User: The target is a polymerase nucleotidyl transferase domain-containing protein from Bacillaceae: MRHSIKRIAQQFIVSHYPESDIVWIGGSAVYGNLTTESDIDLIIIDETETPRLECYHFLGWKIEAFIYTALSLEFEFQTARYRGMPTIIKMCAEGLLIEDKQGDGREFQREAKILYEQGPQLWNEDKINEARYQITDLLSDFRSSEDFEESLFILNKLIDTLTELILRADGKWVGVGKWVARNLKSYDIDMCDKLVKYTKKYMITKDKTELISFIQSTLDNYGGELFVGYKEFFL

The starting minibinder is: MSENFIEFERKLRELKRRLETSDDFEEPFEELLEVWAEVRILARESSGSYSSEEYDILMERMVKLAELLRRKASDDFRF

Co-folded model of the target and the binder:
């Protein structure tokens, strides 16, 4: 991490969050390969503030401030495990702790490292069956759609749902955006390569056969297609 | 089902009902955190207060409520 970024963050905290207890610098700043488009990501524990994301310009930098109380950060850590979205956990685990007035920040970082290494909550049978039903429904639409634009949106949802099932069924983080691809590659590069290969072939040839067969065979690892007998309560 | 699970489940159902019938989100968010704080304490005492399965159910419901609250906050406030 560059020392100038640390000083900018410290000046920002003094002027904007003088009652903060704990502050991390996260994101790309931790790895030292900043560009002119890079943001400074801060996680700030301040008991006087409402938990939120707030964005600033400060001393020529874009700052994303993720603001929590201690209780709401613990809530974020635990709920992220059930969502499969480790963004805040990862930033706390790998971030630079630049303020820790009471020593609790070090303990939060230790907890974040443990949680990140453990992965999200493992999906139970009900969650797997929900994904199986969703993929089954989307496959039916994908097989019957004759409009390329409709098929594209159906396929986007199929890829998202299938990837989530693959990762969550084995207790792996899903993430968002580019992190989904990174997580799938890290888990099973052959699966990722095949998904991309068959998607590209469909885009070029408009022939869905191999892509559908790939999705079906992948789903078979989790019990196959599910329609008859599926129940979902609206409680 | 444990008595603690039943009580937490009741609190979360009432909170959901209020979110569905009101535009207010600030008080319900504080109440959600209070429920979670109680759940957290009993999970640490542990053994026998409620099962790990019951804990998972409560967490999944709190995740859904937090999402509903976040959507309401985005509609009503600038951040």
């Amino acid at each position: 991490m560059r020392h100038s970024i640390k000083r900018i963050a410290q000046q920002f905290i003094v002027s904007h969050y003088p009652e903060s207890d704990i502050v991390w610098i996260g994101g790309s700043a931790v790895y030292g390969n900043l560009t002119t488009e890079s943001d400074i990501d801060l996680i700030i524990i301040d008991e006087t503030e409402t938990p939120r994301l707030e964005c600033y310009h400060f001393l020529g930098w874009k700052i994303e401030a993720f603001i929590y109380t201690a209780l709401s950060l613990e809530f974020e850590f635990q709920t992220a495990r059930y969502r499969g979205m480790p963004t805040i956990i990862k930033m706390c685990a790998e971030g630079l702790l630049i303020e820790d007035k009471q020593g609790d920040g070090r303990e939060f970082q230790r907890e974040a490292k443990i949680l990140y290494e453990q992965g999200p909550q493992l999906w139970n049978e009900d969650k797997i069956n929900e994904a199986r039903y969703q993929i089954t429904d989307l496959l039916s639409d994908f097989r019957s759609s004759e409009d390329f634009e409709e098929s594209l949106f159906i396929l986007n949802k199929l890829i998202d749902t299938l990837t989530e099932l693959i990762l969550r069924a084995d207790g792996k983080w899903v993430g968002v955006g580019k992190w989904v691809a990174r997580n799938l590659k890290s888990y099973d590069i052959d699966m990722c390569d095949k998904l991309v290969k068959y998607t590209k072939k469909y885009m070029i040839t408009k022939d869905k056969t191999e892509l559908i067969s790939f999705i079906q065979s992948t789903l078979d690892n989790y019990g196959g297609e599910l329609f008859v007998g599926y129940k979902e309560f609206f409680l | 089902m444990s008595e603690n699970f039943i009580e937490f489940e009741r609190k979360l159902r009432e909170l959901k009902r209020r979110l569905e019938t009101s535009d207010d989100f600030e008080e319900p968010f504080e109440e959600l955190l209070e429920v979670w704080a109680e759940v957290r304490i009993l999970a640490r005492e542990s053994s026998g207060s409620y099962s790990s399965e019951e804990y998972d159910i409560l967490m999944e419901r709190m995740v859904k409520l937090a999402e509903l609250l976040r959507r309401k906050a985005s509609d009503d406030f600038r951040f």

Where do they meet?

Advisor: The binder's second and third helices lie against a mostly helical patch of the target: L71, S72, E74, F75, Q78, T79, Y82, R83 and K127, with loop residues P51, Q121 and L235. Every structure and outcome here is a computed prediction, not a laboratory measurement. Each trial changes the binder and is compared with the baseline, the best design so far.

User: The first trial combines F29Y, L33Y and R40Q. F29 touches target P51, L33 touches target S72 and F75, and R40 forms a salt bridge with target E74. Would these disrupt binding?

Advisor: Yes, predicted binding is severely disrupted, with no reliable pose. Glutamine gives up the charge pairing and tyrosine may crowd position 33, but the effects cannot be separated.

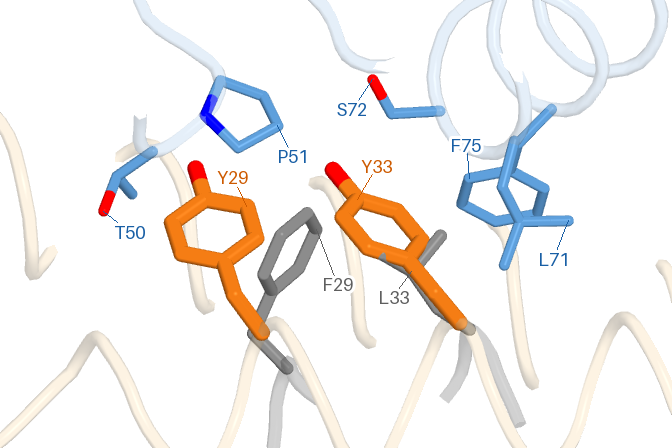
L33Y and F29Y near target P51, S72 and F75, with old side chains gray, new ones orange and target residues blue. Throughout, dashed lines are the polar contacts of just the one model drawn; the text counts only contacts that most of the models share.

User: Would F29D, replacing the ring against target P51, make a stronger or a weaker candidate?

Advisor: Much weaker, it seems, and the model cannot place the binder with confidence. A short, charged aspartate probably cannot cover proline's nonpolar ring as an aromatic side chain does.

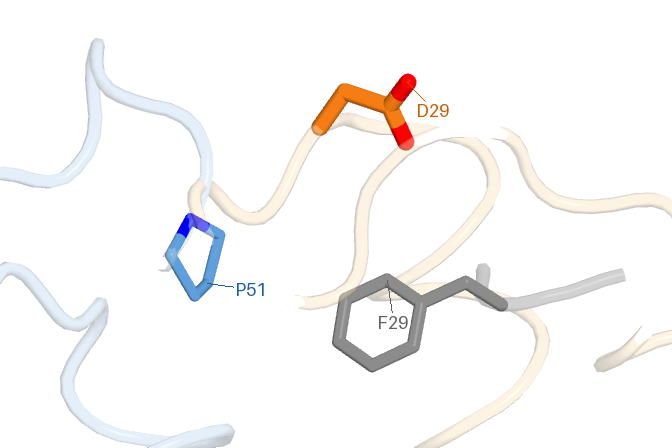
F29D beside target P51, overlaid on the earlier pose.

User: W36 lies against target L71, E74, F75 and Q78, V63 meets target T79 and R83, and binder F79 grazes target L53. Is W36R with V63W and F79V better, worse or the same?

Advisor: Far worse in the prediction, with no dependable pose. Putting a charge among nonpolar contacts at 36 or a large ring at 63 could each be responsible.

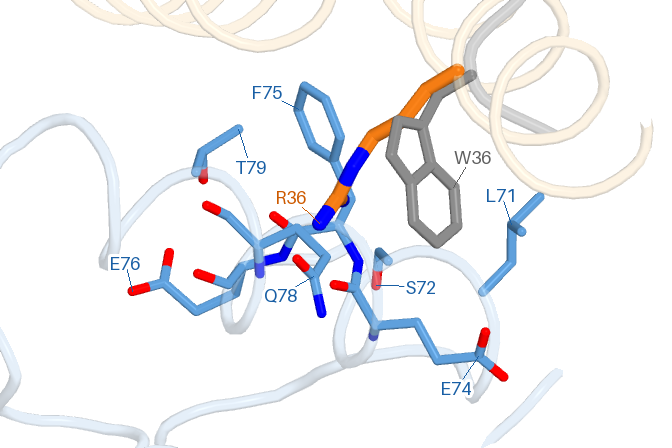
W36R near target L71, E74, F75 and Q78, overlaid on the earlier pose.

User: Suppose F29Y, A37Q and E60K are introduced, where the old residues touch target P51, L71 and Y82, respectively. What happens?

Advisor: Binding would probably weaken sharply. All three keep their partners, but binder D56 stops resting against target Y82 while V63 reaches it, and binder R70 approaches target R83. Repulsion between those arginines or the charge reversal at 60 may contribute.

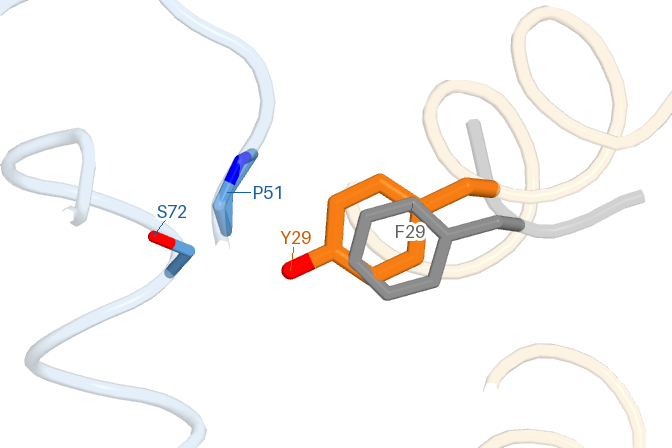
F29Y with target P51 and S72.

User: L33 sits against target S72 and F75. Pick the word for L33I: stronger or weaker?

Advisor: Weaker, as modelled. Isoleucine keeps both contacts and adds target L71, while binder R70 again nears target R83. Branching next to the backbone may fit less well here, and it is less favorable in a helix.

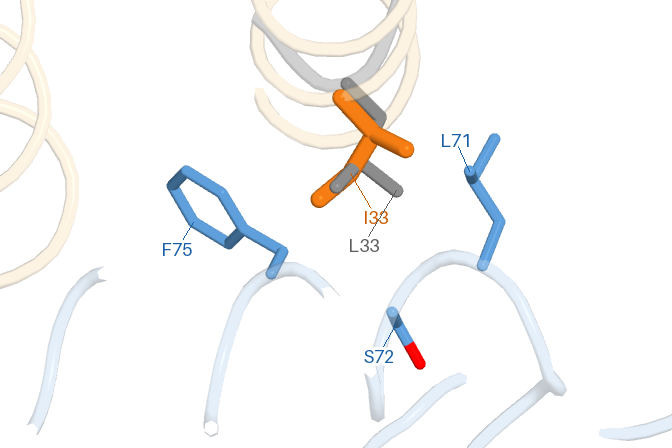
L33I with target L71, S72 and F75.

User: V63 touches target T79 and R83. Does V63D sacrifice binding strength?

Advisor: Yes, a great deal of predicted strength is lost. Aspartate keeps both neighbors and forms a salt bridge with target R83, though binder R70 also comes close to that arginine. The cost of stripping water from a carboxylate likely outweighs the new pairing.

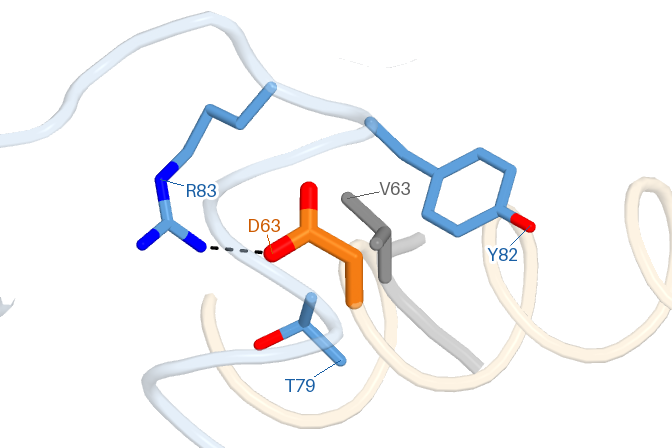
V63D with target T79, Y82 and R83.

User: Y55 grazes target Q78 and Y82, D56 hydrogen-bonds to target Y82 and Q121, M59 lies on target Q78, T79 and Y82, and E60 touches target Y82. Would Y55W, D56E, M59F and E60K together disrupt binding?

Advisor: Yes, the predicted disruption is severe, and no trustworthy pose emerges. Larger side chains and a reversed charge may upset the fit around target Y82, though no single substitution can be blamed.

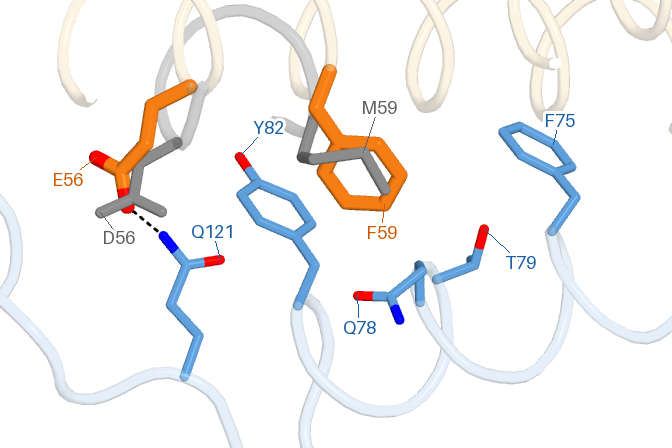
M59F and D56E near target Q78, T79, Y82 and Q121.

User: Would W36F, changing the ring against target L71, E74, F75 and Q78, make a stronger or a weaker candidate?

Advisor: Stronger, it seems, so W36F enters the baseline. Phenylalanine keeps all four contacts, and binder R40 now also rests on target Q78. The smaller ring may let the helix settle more snugly while preserving aromatic packing.

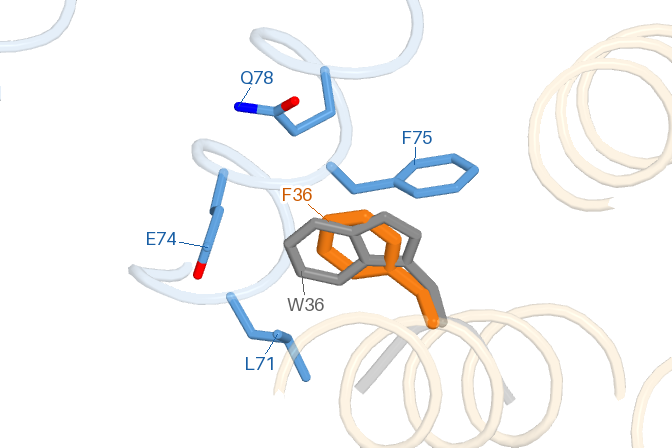
W36F with target L71, E74, F75 and Q78.

User: L32 touches target F75, V63 meets target T79 and R83, and E67 brushes target R83. Is L32N with V63T and E67R better, worse or the same?

Advisor: Far worse, by prediction, and the binder docks differently. N32 has no stable partner, T63 moves to target P51, and R67 grazes target T48. Making two nonpolar contacts polar plausibly undermines the original arrangement.

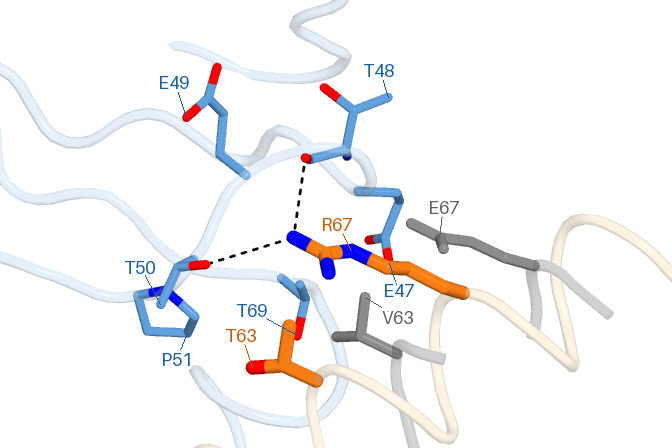
V63T and E67R near target T48 and P51, with the old binder overlaid on the new pose.

User: L33 now touches target L71, S72 and F75. Suppose L33F is introduced. What happens?

Advisor: Binding would probably weaken greatly. The ring keeps those neighbors and a few contacts appear elsewhere, but binder F29, L32 and R40 lose target P51, F75 and Q78, respectively. The extra bulk seems to lever the helix out of position.

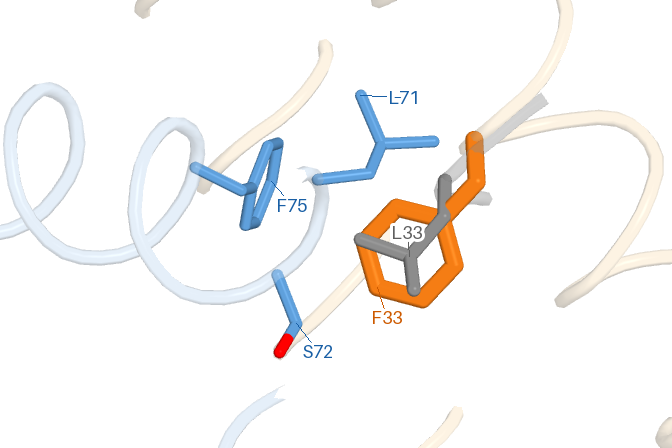
L33F with target L71, S72 and F75.

User: Pick the word for F29Y alone, on the ring against target P51: stronger or weaker?

Advisor: Neither; predicted binding is about equal, and the baseline stays. Tyrosine still covers the proline, so its hydroxyl appears tolerated. That suggests the accompanying substitutions caused the losses in the first and fourth trials.

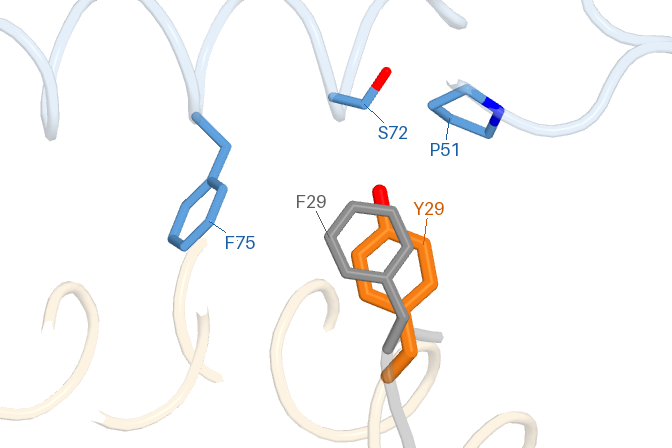
F29Y with target P51, S72 and F75.

User: M59 lies across target Q78, T79 and Y82. Does M59H sacrifice binding strength?

Advisor: Yes, the computed loss is large. Histidine misses target T79, binder L32 leaves target F75, R40 leaves target Q78, and D56 loses its hydrogen bond to target Y82. Binder E60 takes over that bond and E67 pairs with target R83, but a rigid, polar ring apparently cannot fill the space as flexible methionine does.

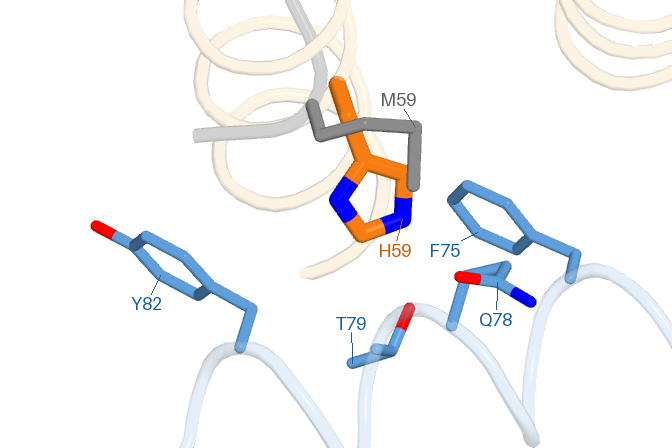
M59H with target F75, Q78, T79 and Y82.

User: Y55 only skims target Q78 and Y82. Would Y55K disrupt binding?

Advisor: Yes, badly, in the model. Lysine makes no lasting target contact. Binder D56 loses target Y82 and R40 loses target Q78, while E60 and V63 engage target Y82 and E26 reaches target T50. Despite its light contact, Y55 may hold neighboring side chains in place.

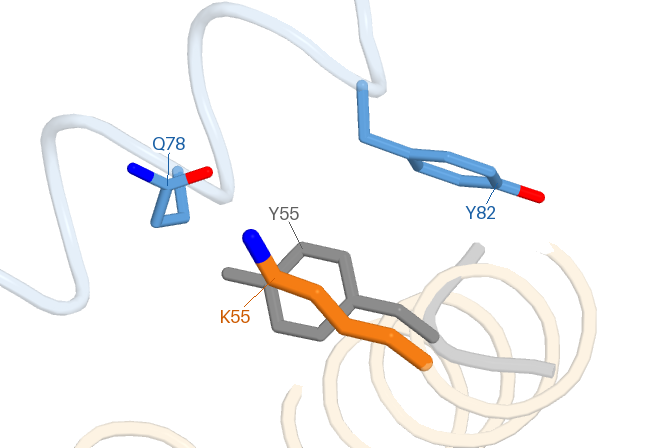
Y55K with target Q78 and Y82.

User: R70 has no consistent target contact. Would R70W make a stronger or a weaker candidate?

Advisor: Neither; it seems equivalent and is not kept. Tryptophan also finds no regular partner, so its large surface presumably goes unused.

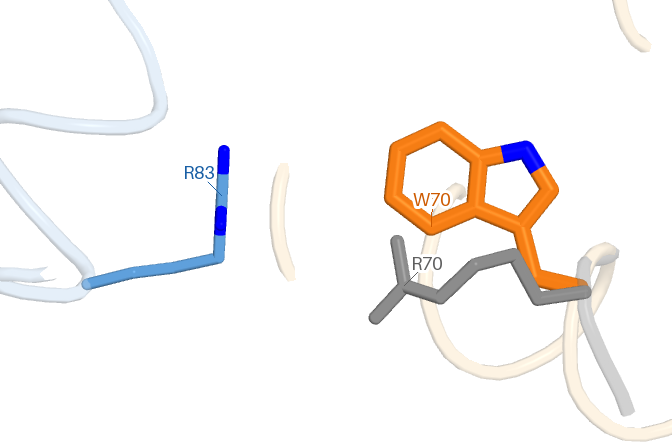
R70W with target R83.

User: L32 and M62 both touch target F75, while E7 and S22 make no stable target contact. Is E7R with S22G, L32M and M62F better, worse or the same?

Advisor: Better, as predicted, and all four join the baseline. M32 and F62 both stay on target F75, while R7 and G22 remain without partners. A flexible chain and an aromatic ring may enclose that phenylalanine more fully, but neither is tested alone.

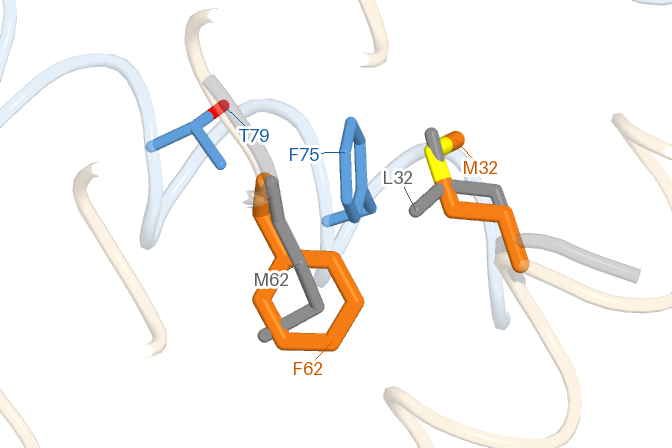
M62F and L32M with target F75 and T79.

User: F29 touches target P51, A37 touches target L71, and D76 has no regular target partner. Suppose F29Y, A37K and D76A are introduced. What happens?

Advisor: Binding would likely improve, and all three are carried forward. Y29 and K37 keep their partners, A76 still has none, and binder L33 loses target S72. Lysine's carbon chain may cover target L71 better, but the contacts do not clearly explain the gain.

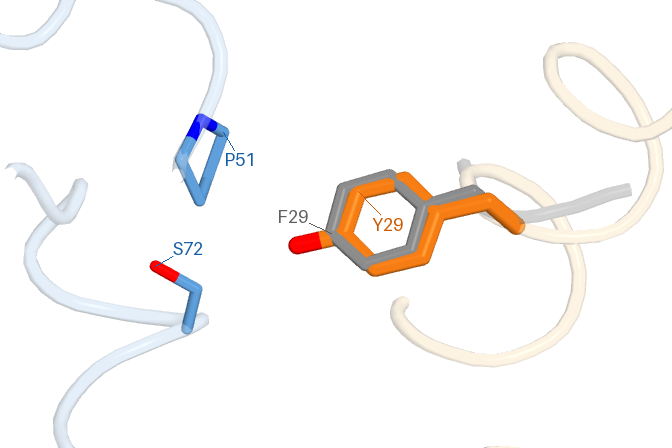
F29Y with target P51 and S72.

User: L33 touches target L71 and F75, K37 touches target L71, and M59 spans target Q78, T79 and Y82. Pick the word for L33S with K37M and M59L: stronger or weaker?

Advisor: Much weaker in the prediction, with no convincing pose. Serine removes nonpolar surface and leucine reshapes position 59. Both positions are sensitive to single substitutions, so either could contribute.

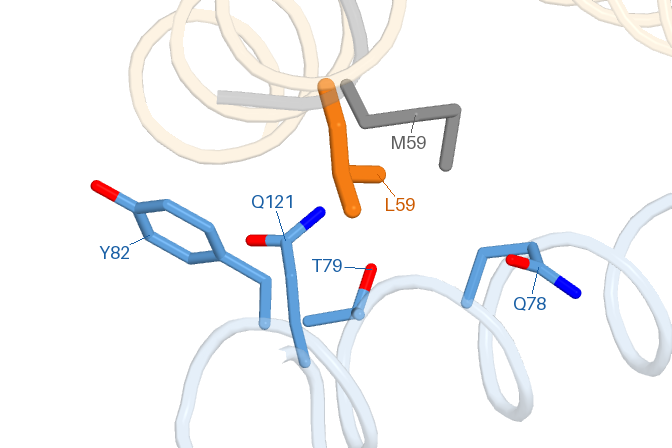
M59L near target Q78, T79, Y82 and Q121.

User: E34 brushes target L71, F36 meets target L71, E74, F75 and Q78, and K37 lies on target L71. Does E34D with F36L and K37E sacrifice binding strength?

Advisor: Yes, predicted strength falls steeply, and the pose becomes uncertain. Losing the ring at 36 and adding negative charge near target E74 are both plausible causes.

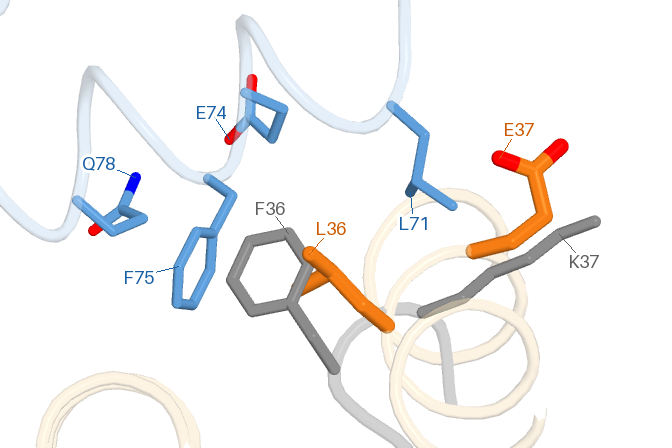
F36L and K37E near target L71, E74, F75 and Q78.

User: Which design is best overall?

Advisor: The one carrying E7R, S22G, F29Y, L32M, W36F, A37K, M62F and D76A. It has a confidently modelled interface and far better predicted binding than the start.

Its sequence is: MSENFIRFERKLRELKRRLETGDDFEEPYEEMLEVFKEVRILARESSGSYSSEEYDILMERFVKLAELLRRKASDAFRF

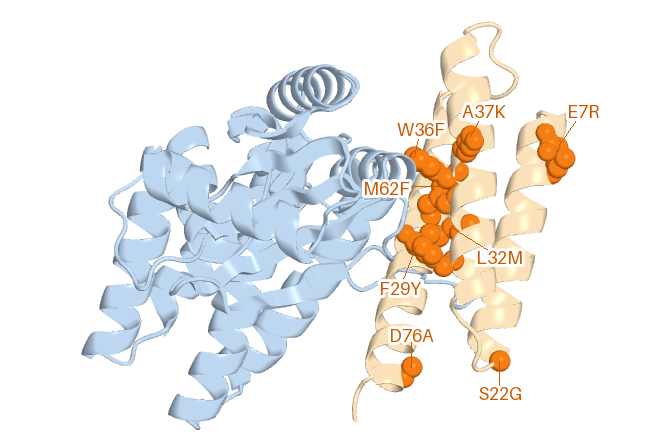
The final complex, with the target pale blue, the binder pale orange and side chains that differ from the start as orange spheres.

User: What does this target want from a binder?

Advisor: The predictions favor a well-fitted nonpolar cluster around target L71 and F75, built from binder M32, L33, F36, F62 and A66. Leucine does best at 33, and phenylalanine beats tryptophan at 36. M32, F62 and K37 are supported only as parts of combinations. Either phenylalanine or tyrosine at 29 suits target P51. Along target Q78 to R83, the model favors flexible M59 and small, nonpolar V63, with Y55 retained beside them.

Polar contacts surround this core in the final model. Binder R40 and R44 pair with target E74, E60 pairs with target K127, D56 hydrogen-bonds to target Y82 and Q121, and K16 to the backbone of target L235. None of these is tested alone.

The predictions argue against aspartate at 29 or 63, isoleucine or a bulky ring at 33, histidine at 59 and lysine at 55. They do not favor trading the core's nonpolar fit for an extra salt bridge.